# Substitutions in a nanobody against a GerMN domain-containing protein

The target was a GerMN domain-containing protein from Sinosporangium siamense, possibly a single domain of it.

Target sequence: MTGCGIPASLPFDAGQPPGGLGSGERLFFVLDGRLQSVARVGPGMREPVSRLRLLFAGPDEDETASGLSTALPAGLTVASASSDGTRLLLSLSGAASIPSLGLRQIACTAAEDDLFDVRITLGDRPLGTHSCPTDL

Starting nanobody, numbered sequentially along the chain: QVQLVESGGGLVQPGGSLRLSCAASGFTFSSYYMYWVRQAPGKGPEWLSHMGPIGGTKKYTDSVKGRFTISRDNAKNTLYLQMNSLKPDDTAVYYCVALPLLGDDKDYWGQGTQVTVSS

Backbone model:
């Protein structure tokens, strides 16, 4: 075998790996009664509505095994969404109410650098404007 | 220090098979999502597959589903990618990536291993 002399398993820093690619987006579930961010692996940051749909589906098997849960009611769906530049205007359906911890899950999951808060309507009921606290 | 070291790449004929390995150290491997990304020359990176810390979730992109199999051995801190029915379009640098399930840390990337599928 006349090889080129390069070991098949050479660990080296030849070239910079792509930064941030394969990294996921954050969803906010509940751990021990508090908000806890989790990573989700994917092709990149999804739009806020897509992240919210993942949030509404609840924790997956690995997240549940780690003790994560949700305060959001089952059956919650996005009826419509739009942005006014810094605020996501979100219309939801499929539940009678959303607890305050669940509203924080929504606000933190939807947050982006330029999107500071979420105005939420559930059916015909306004639920106010919510933001992700940077924290306590 | 977090380290991810890929191996098992090489030159293979179309229709052939390779098994990639990724040896992990410097973190609690069983608390991390692990995934494979490839980057072909002149193209952006492409997510291929990932699996959760306990293997409760496994996902594949459509272009590799049915041909590639992701697996992990948490006792050996090793991630695997079995690649079958390889095509010239699979030629790329393949990266192992680790992302903690909980929290705020960035993902960690290996240095990659070259896979070349050519006659």

Every structure and outcome here is a computed prediction, not a laboratory measurement.

## Step 1: T57H and D107S

Introducing T57H and D107S lowered predicted affinity relative to the starting design, which remained the reference, or best design so far. In CDR2, T57 had hydrogen-bonded to target D62 and rested against target D60, while CDR3's D107 only grazed target L21. The variant could not be placed reliably, leaving the cause unclear.

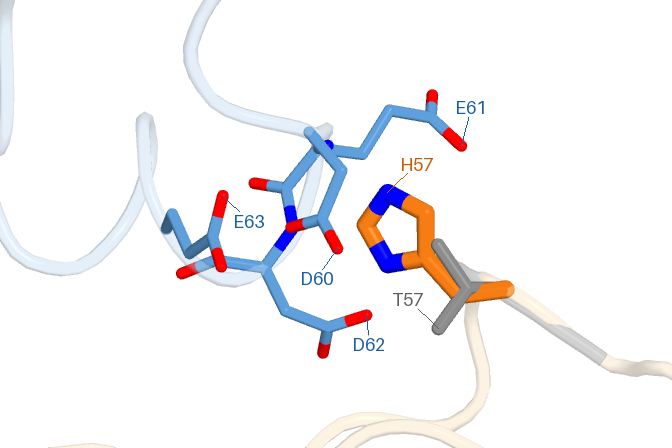
T57H laid onto the earlier pose near target D60, E61, D62 and E63, with the old side chain gray, the new one orange and target residues blue. Only one of the repeated predictions is pictured each time, with dashes for its possible hydrogen bonds; the text follows the consensus of the predictions, so the two can differ.

## Step 2: I54V and L101P

For I54V with L101P, predicted binding went sharply downward, and neither was kept. Binder I54 had contacted target D62, and L101 in CDR3 had made a backbone-to-backbone hydrogen bond with target A39. Proline lacks an amide hydrogen and might disrupt that pairing, though the variant's pose was uncertain and neither substitution was isolated.

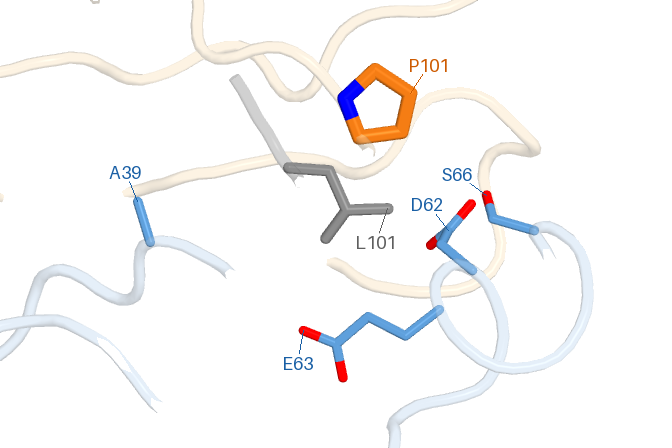
L101P near target A39, D62, E63 and S66.

## Step 3: P53K and T57K

What P53K and T57K did to modelled binding was weaken it greatly, so the reference stood. Both CDR2 positions had touched target D62. Lysines would seem to suit that acid, but no dependable pose emerged. Losing the rigid proline may have outweighed any attraction.

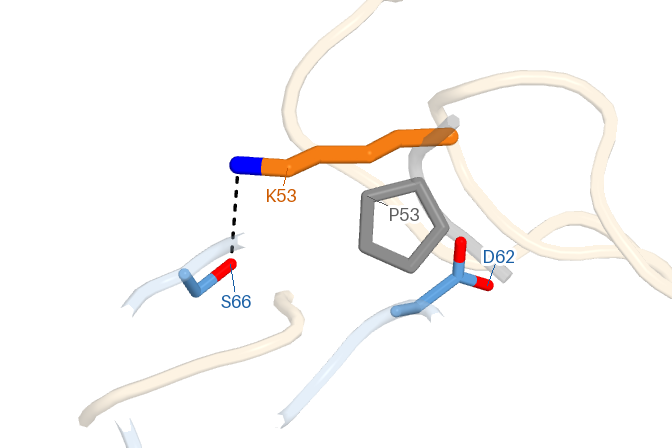
P53K near target D62 and S66.

## Step 4: L101I and G103E

The L101I and G103E variant was expected to bind far more weakly and was dropped. Binder L101 and G103 had paired their backbones with the target strand at A39 and S37. Branching near the backbone, or a side chain replacing glycine, could disturb this pairing, but there was no trustworthy pose to check.

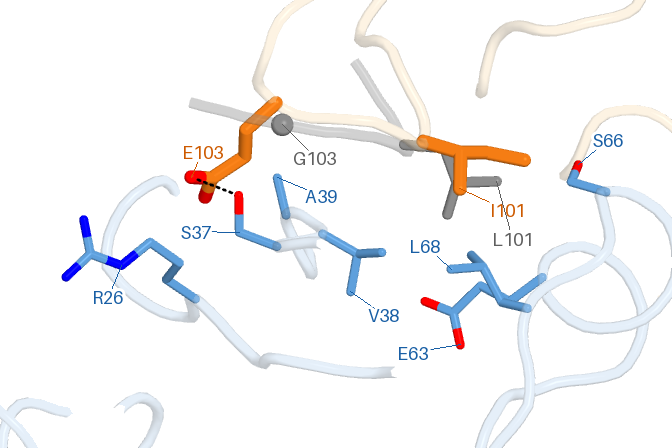
L101I and G103E near target R26, S37, V38, A39 and E63.

## Step 5: G56D and L102A

With G56D and L102A, predicted association was strongly disfavored, and the reference held. The backbone of binder G56 had hydrogen-bonded to target D62, and L102 had lain against target Q36 and L68. The new placement was unresolved, but charge repulsion and lost nonpolar contact were both plausible costs.

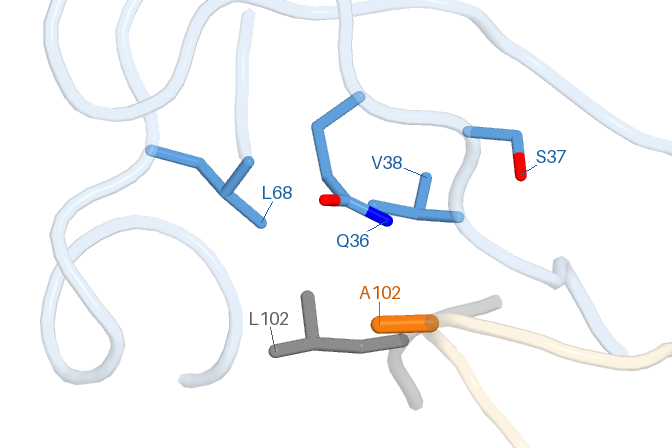
L102A laid onto the earlier pose near target Q36, S37, V38 and L68.

## Step 6: G55L and G56D

The G55L and G56D mutant looked like a setback in the prediction and was discarded. Binder G55 had only brushed target D62, beside the hydrogen bond from G56. Replacing both glycines may have restricted the CDR2 turn, although the new contacts could not be established.

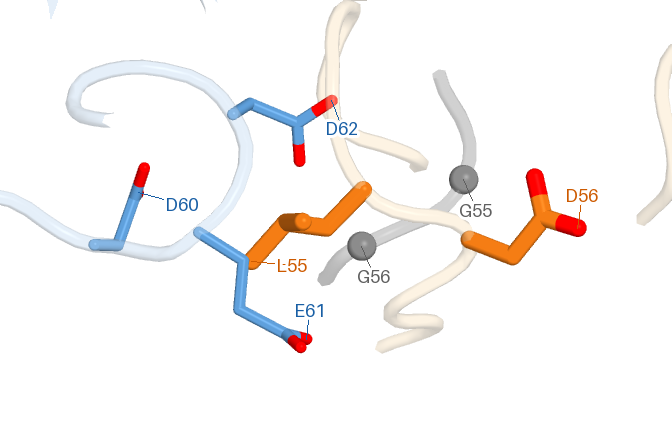
G55L and G56D laid onto the earlier pose near target D60, E61 and D62.

## Step 7: G55D

Introducing G55D alone greatly lowered predicted affinity, leaving the reference unchanged. It gave no reliable pose. An aspartate here would both cost the loop flexibility and bring negative charge toward target D62.

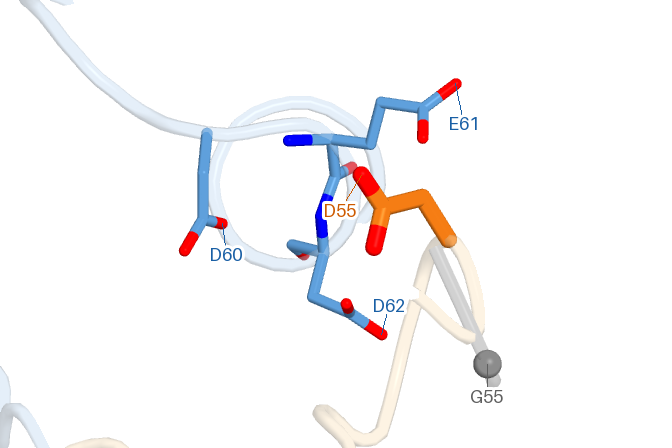
G55D laid onto the earlier pose near target D60, E61 and D62.

## Step 8: G55N

For G55N, computed binding moved downward, less steeply than with aspartate, and it too was dropped. Its placement was again uncertain. Since asparagine is neutral, repulsion could not be the whole explanation, and the turn probably depended on glycine's conformational freedom.

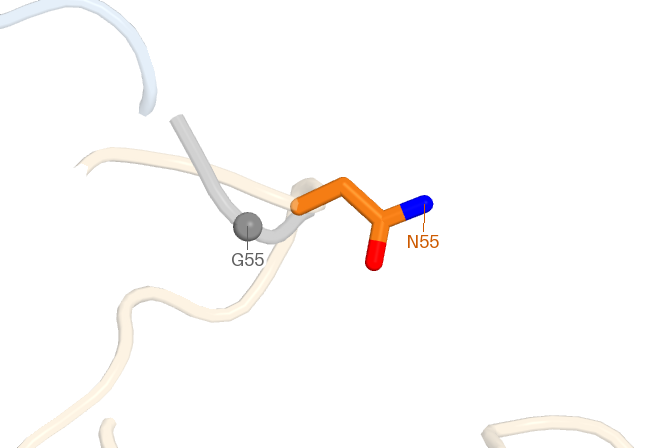
G55N laid onto the earlier pose, with no target residue close enough to draw.

## Step 9: P53V

P53V weakened predicted binding greatly and was not kept. Binder P53 had sat against target D62, whereas the valine variant found no convincing position. Valine is similar in size, so the loss hinted that proline's ring helped shape CDR2.

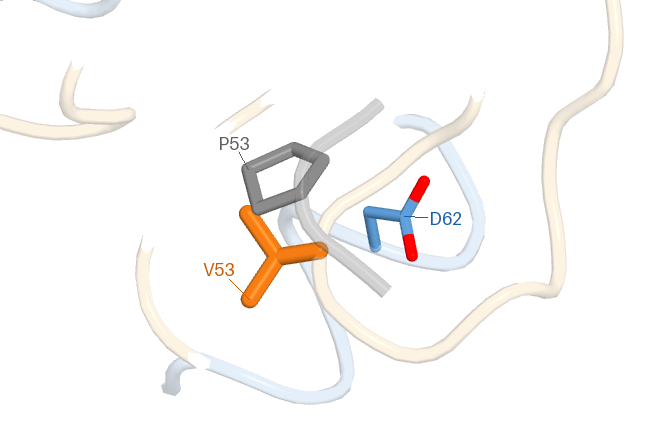
P53V near target D62.

## Step 10: I54P

The I54P variant was expected to bind more weakly than the reference, which stayed. Binder I54 had touched target D62 and hydrogen-bonded to it through the backbone. Proline cannot donate such a bond, a plausible cause that the uncertain pose could not confirm.

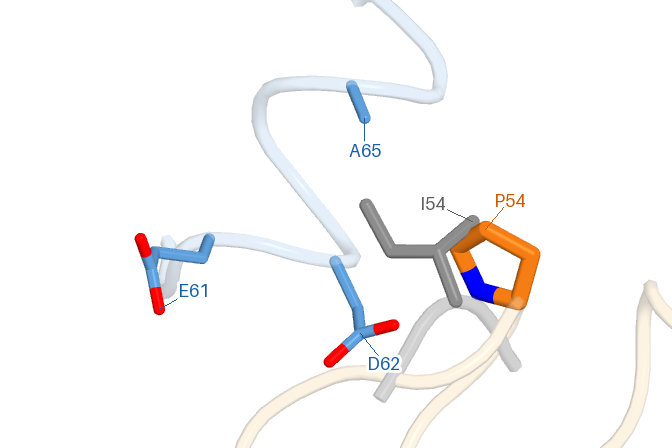
I54P laid onto the earlier pose near target E61, D62 and A65.

## Step 11: G52N and G55A

For the binder carrying G52N and G55A, modelled association was heavily disfavored, and both were dropped. Each glycine had made only glancing contact with target D62, and the variant's placement was doubtful. The result fitted a need for glycine at 55 but could not establish one at 52.

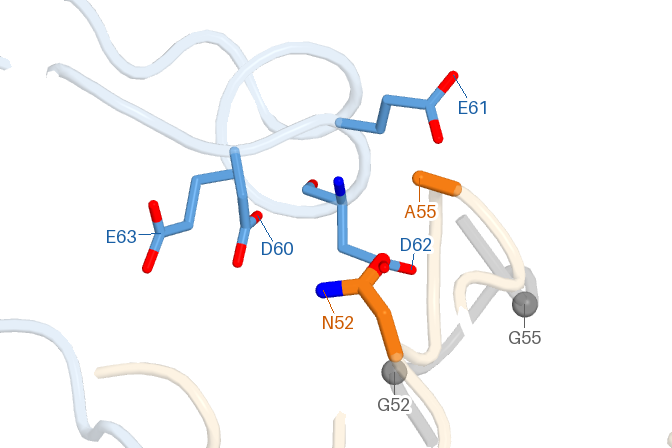
G52N and G55A laid onto the earlier pose near target D60, E61, D62 and E63.

## Step 12: Y33W and L102I

The Y33W and L102I mutant looked like a predicted improvement and became the reference. In CDR1, Y33 had touched target V41 and hydrogen-bonded to target D60. Tryptophan kept the V41 contact and bonded instead to the target's A39 backbone, for which its ring NH is a suitable donor.

Binder I102 retained leucine's contacts with target Q36 and L68, while neighboring L101 gained target V38. A closer fit along this strand may explain the gain, but neither substitution could be credited alone.

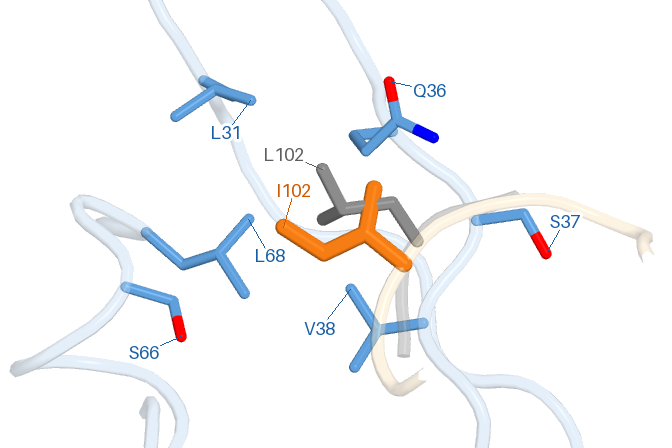
L102I near target Q36, S37, V38 and L68.

## Step 13: T57K

Introducing T57K raised predicted affinity, and it was carried forward. In the reference, T57 had hydrogen-bonded to target D60 and, through its backbone, to D62. The long, positive lysine formed salt bridges with both.

The pose shifted, bringing binder W33 against target R40. The charge pairing apparently outweighed the loss of binder contacts from P45 to target P18, I54 to A65 and G55 to D62. This cast suspicion on P53K in step 3, although the background had also changed.

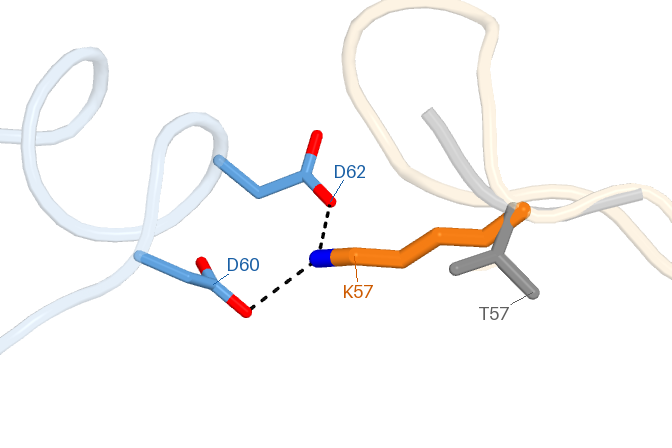
T57K near target D60 and D62, with the old binder laid onto the new pose.

## Step 14: I102F

For I102F, predicted binding turned sharply downward, so isoleucine stayed. Phenylalanine kept target Q36 and L68 and also reached V38 and S66. However, the binder shifted, its W109 meeting target L21 and its D104 losing a salt bridge to target R26. The ring was perhaps too bulky to fit without displacing CDR3.

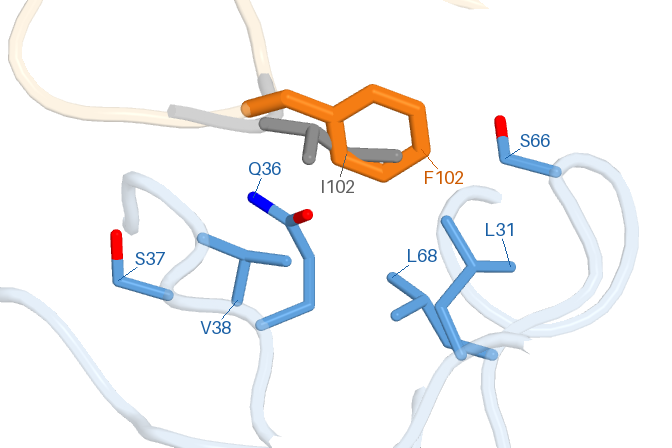
I102F near target Q36, V38, S66 and L68.

## Step 15: W33Y and K57I

W33Y and K57I greatly weakened modelled binding, and the reference held. Binder Y33 regained its hydrogen bond to target D60 but gave up tryptophan's contacts with A39, R40 and V41. Uncharged I57 leaned on target D60 and made a backbone hydrogen bond to D62, but could not form salt bridges. New framework contacts in the shifted pose, including binder P45 with target P18, apparently did not compensate.

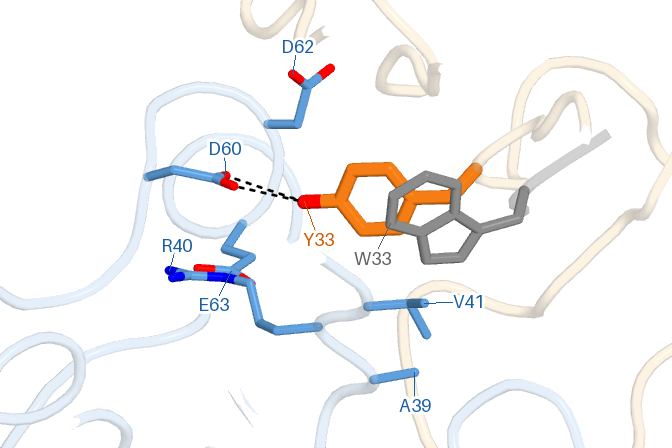
W33Y near target A39, R40, V41 and D60.

## Step 16: W33Y and I102F

The W33Y and I102F variant was expected to bind far more weakly and was discarded. This time binder Y33 kept target A39 and V41, losing only R40, while F102 added target L31 to Q36 and L68. The pose moved, and binder D104 lost its bonds to target R26 and S37. Because I102F alone had been costly, tyrosine's share was unclear.

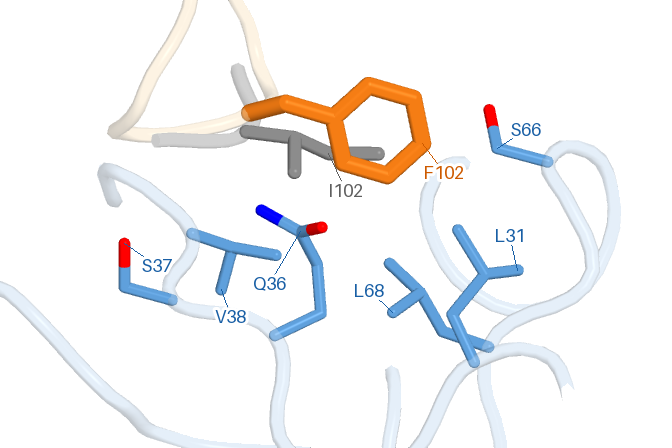
I102F near target L31, Q36 and L68.

## Step 17: I54V and D107F

With I54V and D107F, predicted association was favored over the reference, and both were kept. Binder V54 preserved isoleucine's contacts with target E61 and D62, including the backbone hydrogen bond. Where D107 had merely skimmed target S9, phenylalanine lay against target Q16 and P17. Aromatic rings pack well on proline, a plausible source of the gain, though neither substitution was tested alone.

The pose shifted and binder D104 again lost target R26 and S37, so those losses alone probably did not explain the I102F results.

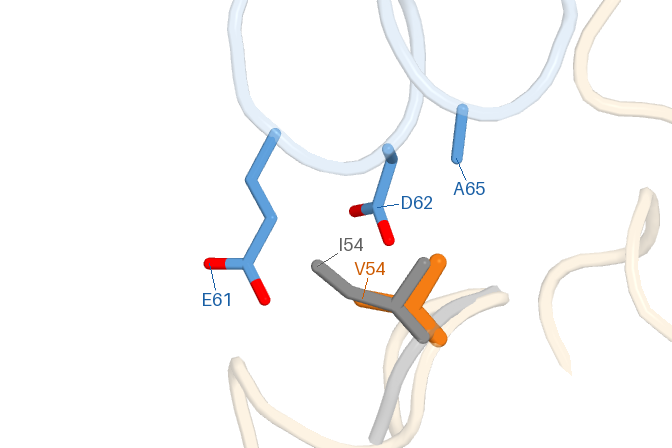
I54V near target E61, D62 and A65.

## The resulting design

The best design overall carried Y33W, I54V, T57K, L102I and D107F. It was predicted to bind far better than the start, with a confidently modelled interface.

Final sequence: QVQLVESGGGLVQPGGSLRLSCAASGFTFSSYWMYWVRQAPGKGPEWLSHMGPVGGKKKYTDSVKGRFTISRDNAKNTLYLQMNSLKPDDTAVYYCVALPLIGDDKFYWGQGTQVTVSS

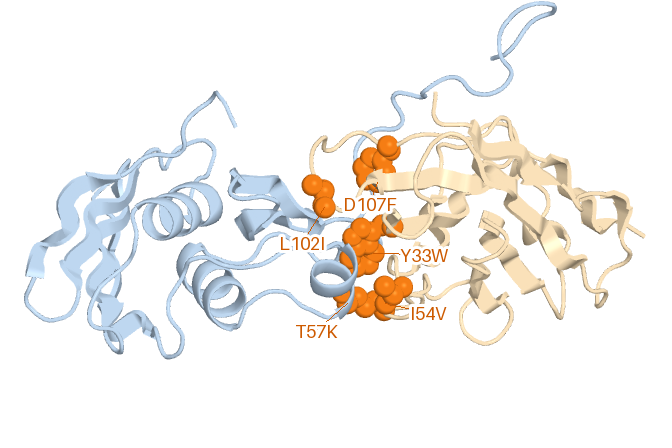
The final complex, with the target pale blue, the binder pale orange and side chains that differ from the start as orange spheres.

## What this target wants

At the target's acidic D60 and D62, the predictions favored lysine at binder position 57, supported by a CDR2 loop with proline at 53, valine or isoleucine at 54 and glycine at 55. Every variant that replaced P53 or G55, added an acid to this loop or put proline at 54 fared worse.

Along the target strand from Q36 to V41, they favored backbone pairing through binder L101 and G103, with tryptophan at 33 covering R40 and V41. Position 102 suited a medium aliphatic side chain such as isoleucine against target Q36 and L68. Phenylalanine there, and changes that risk the backbone pairing, appeared best avoided.

On the target loop from F12 to L21, the favored design placed aromatic side chains: F107 against Q16 and P17, with framework W47, Y95 and W109 covering the surrounding nonpolar surface.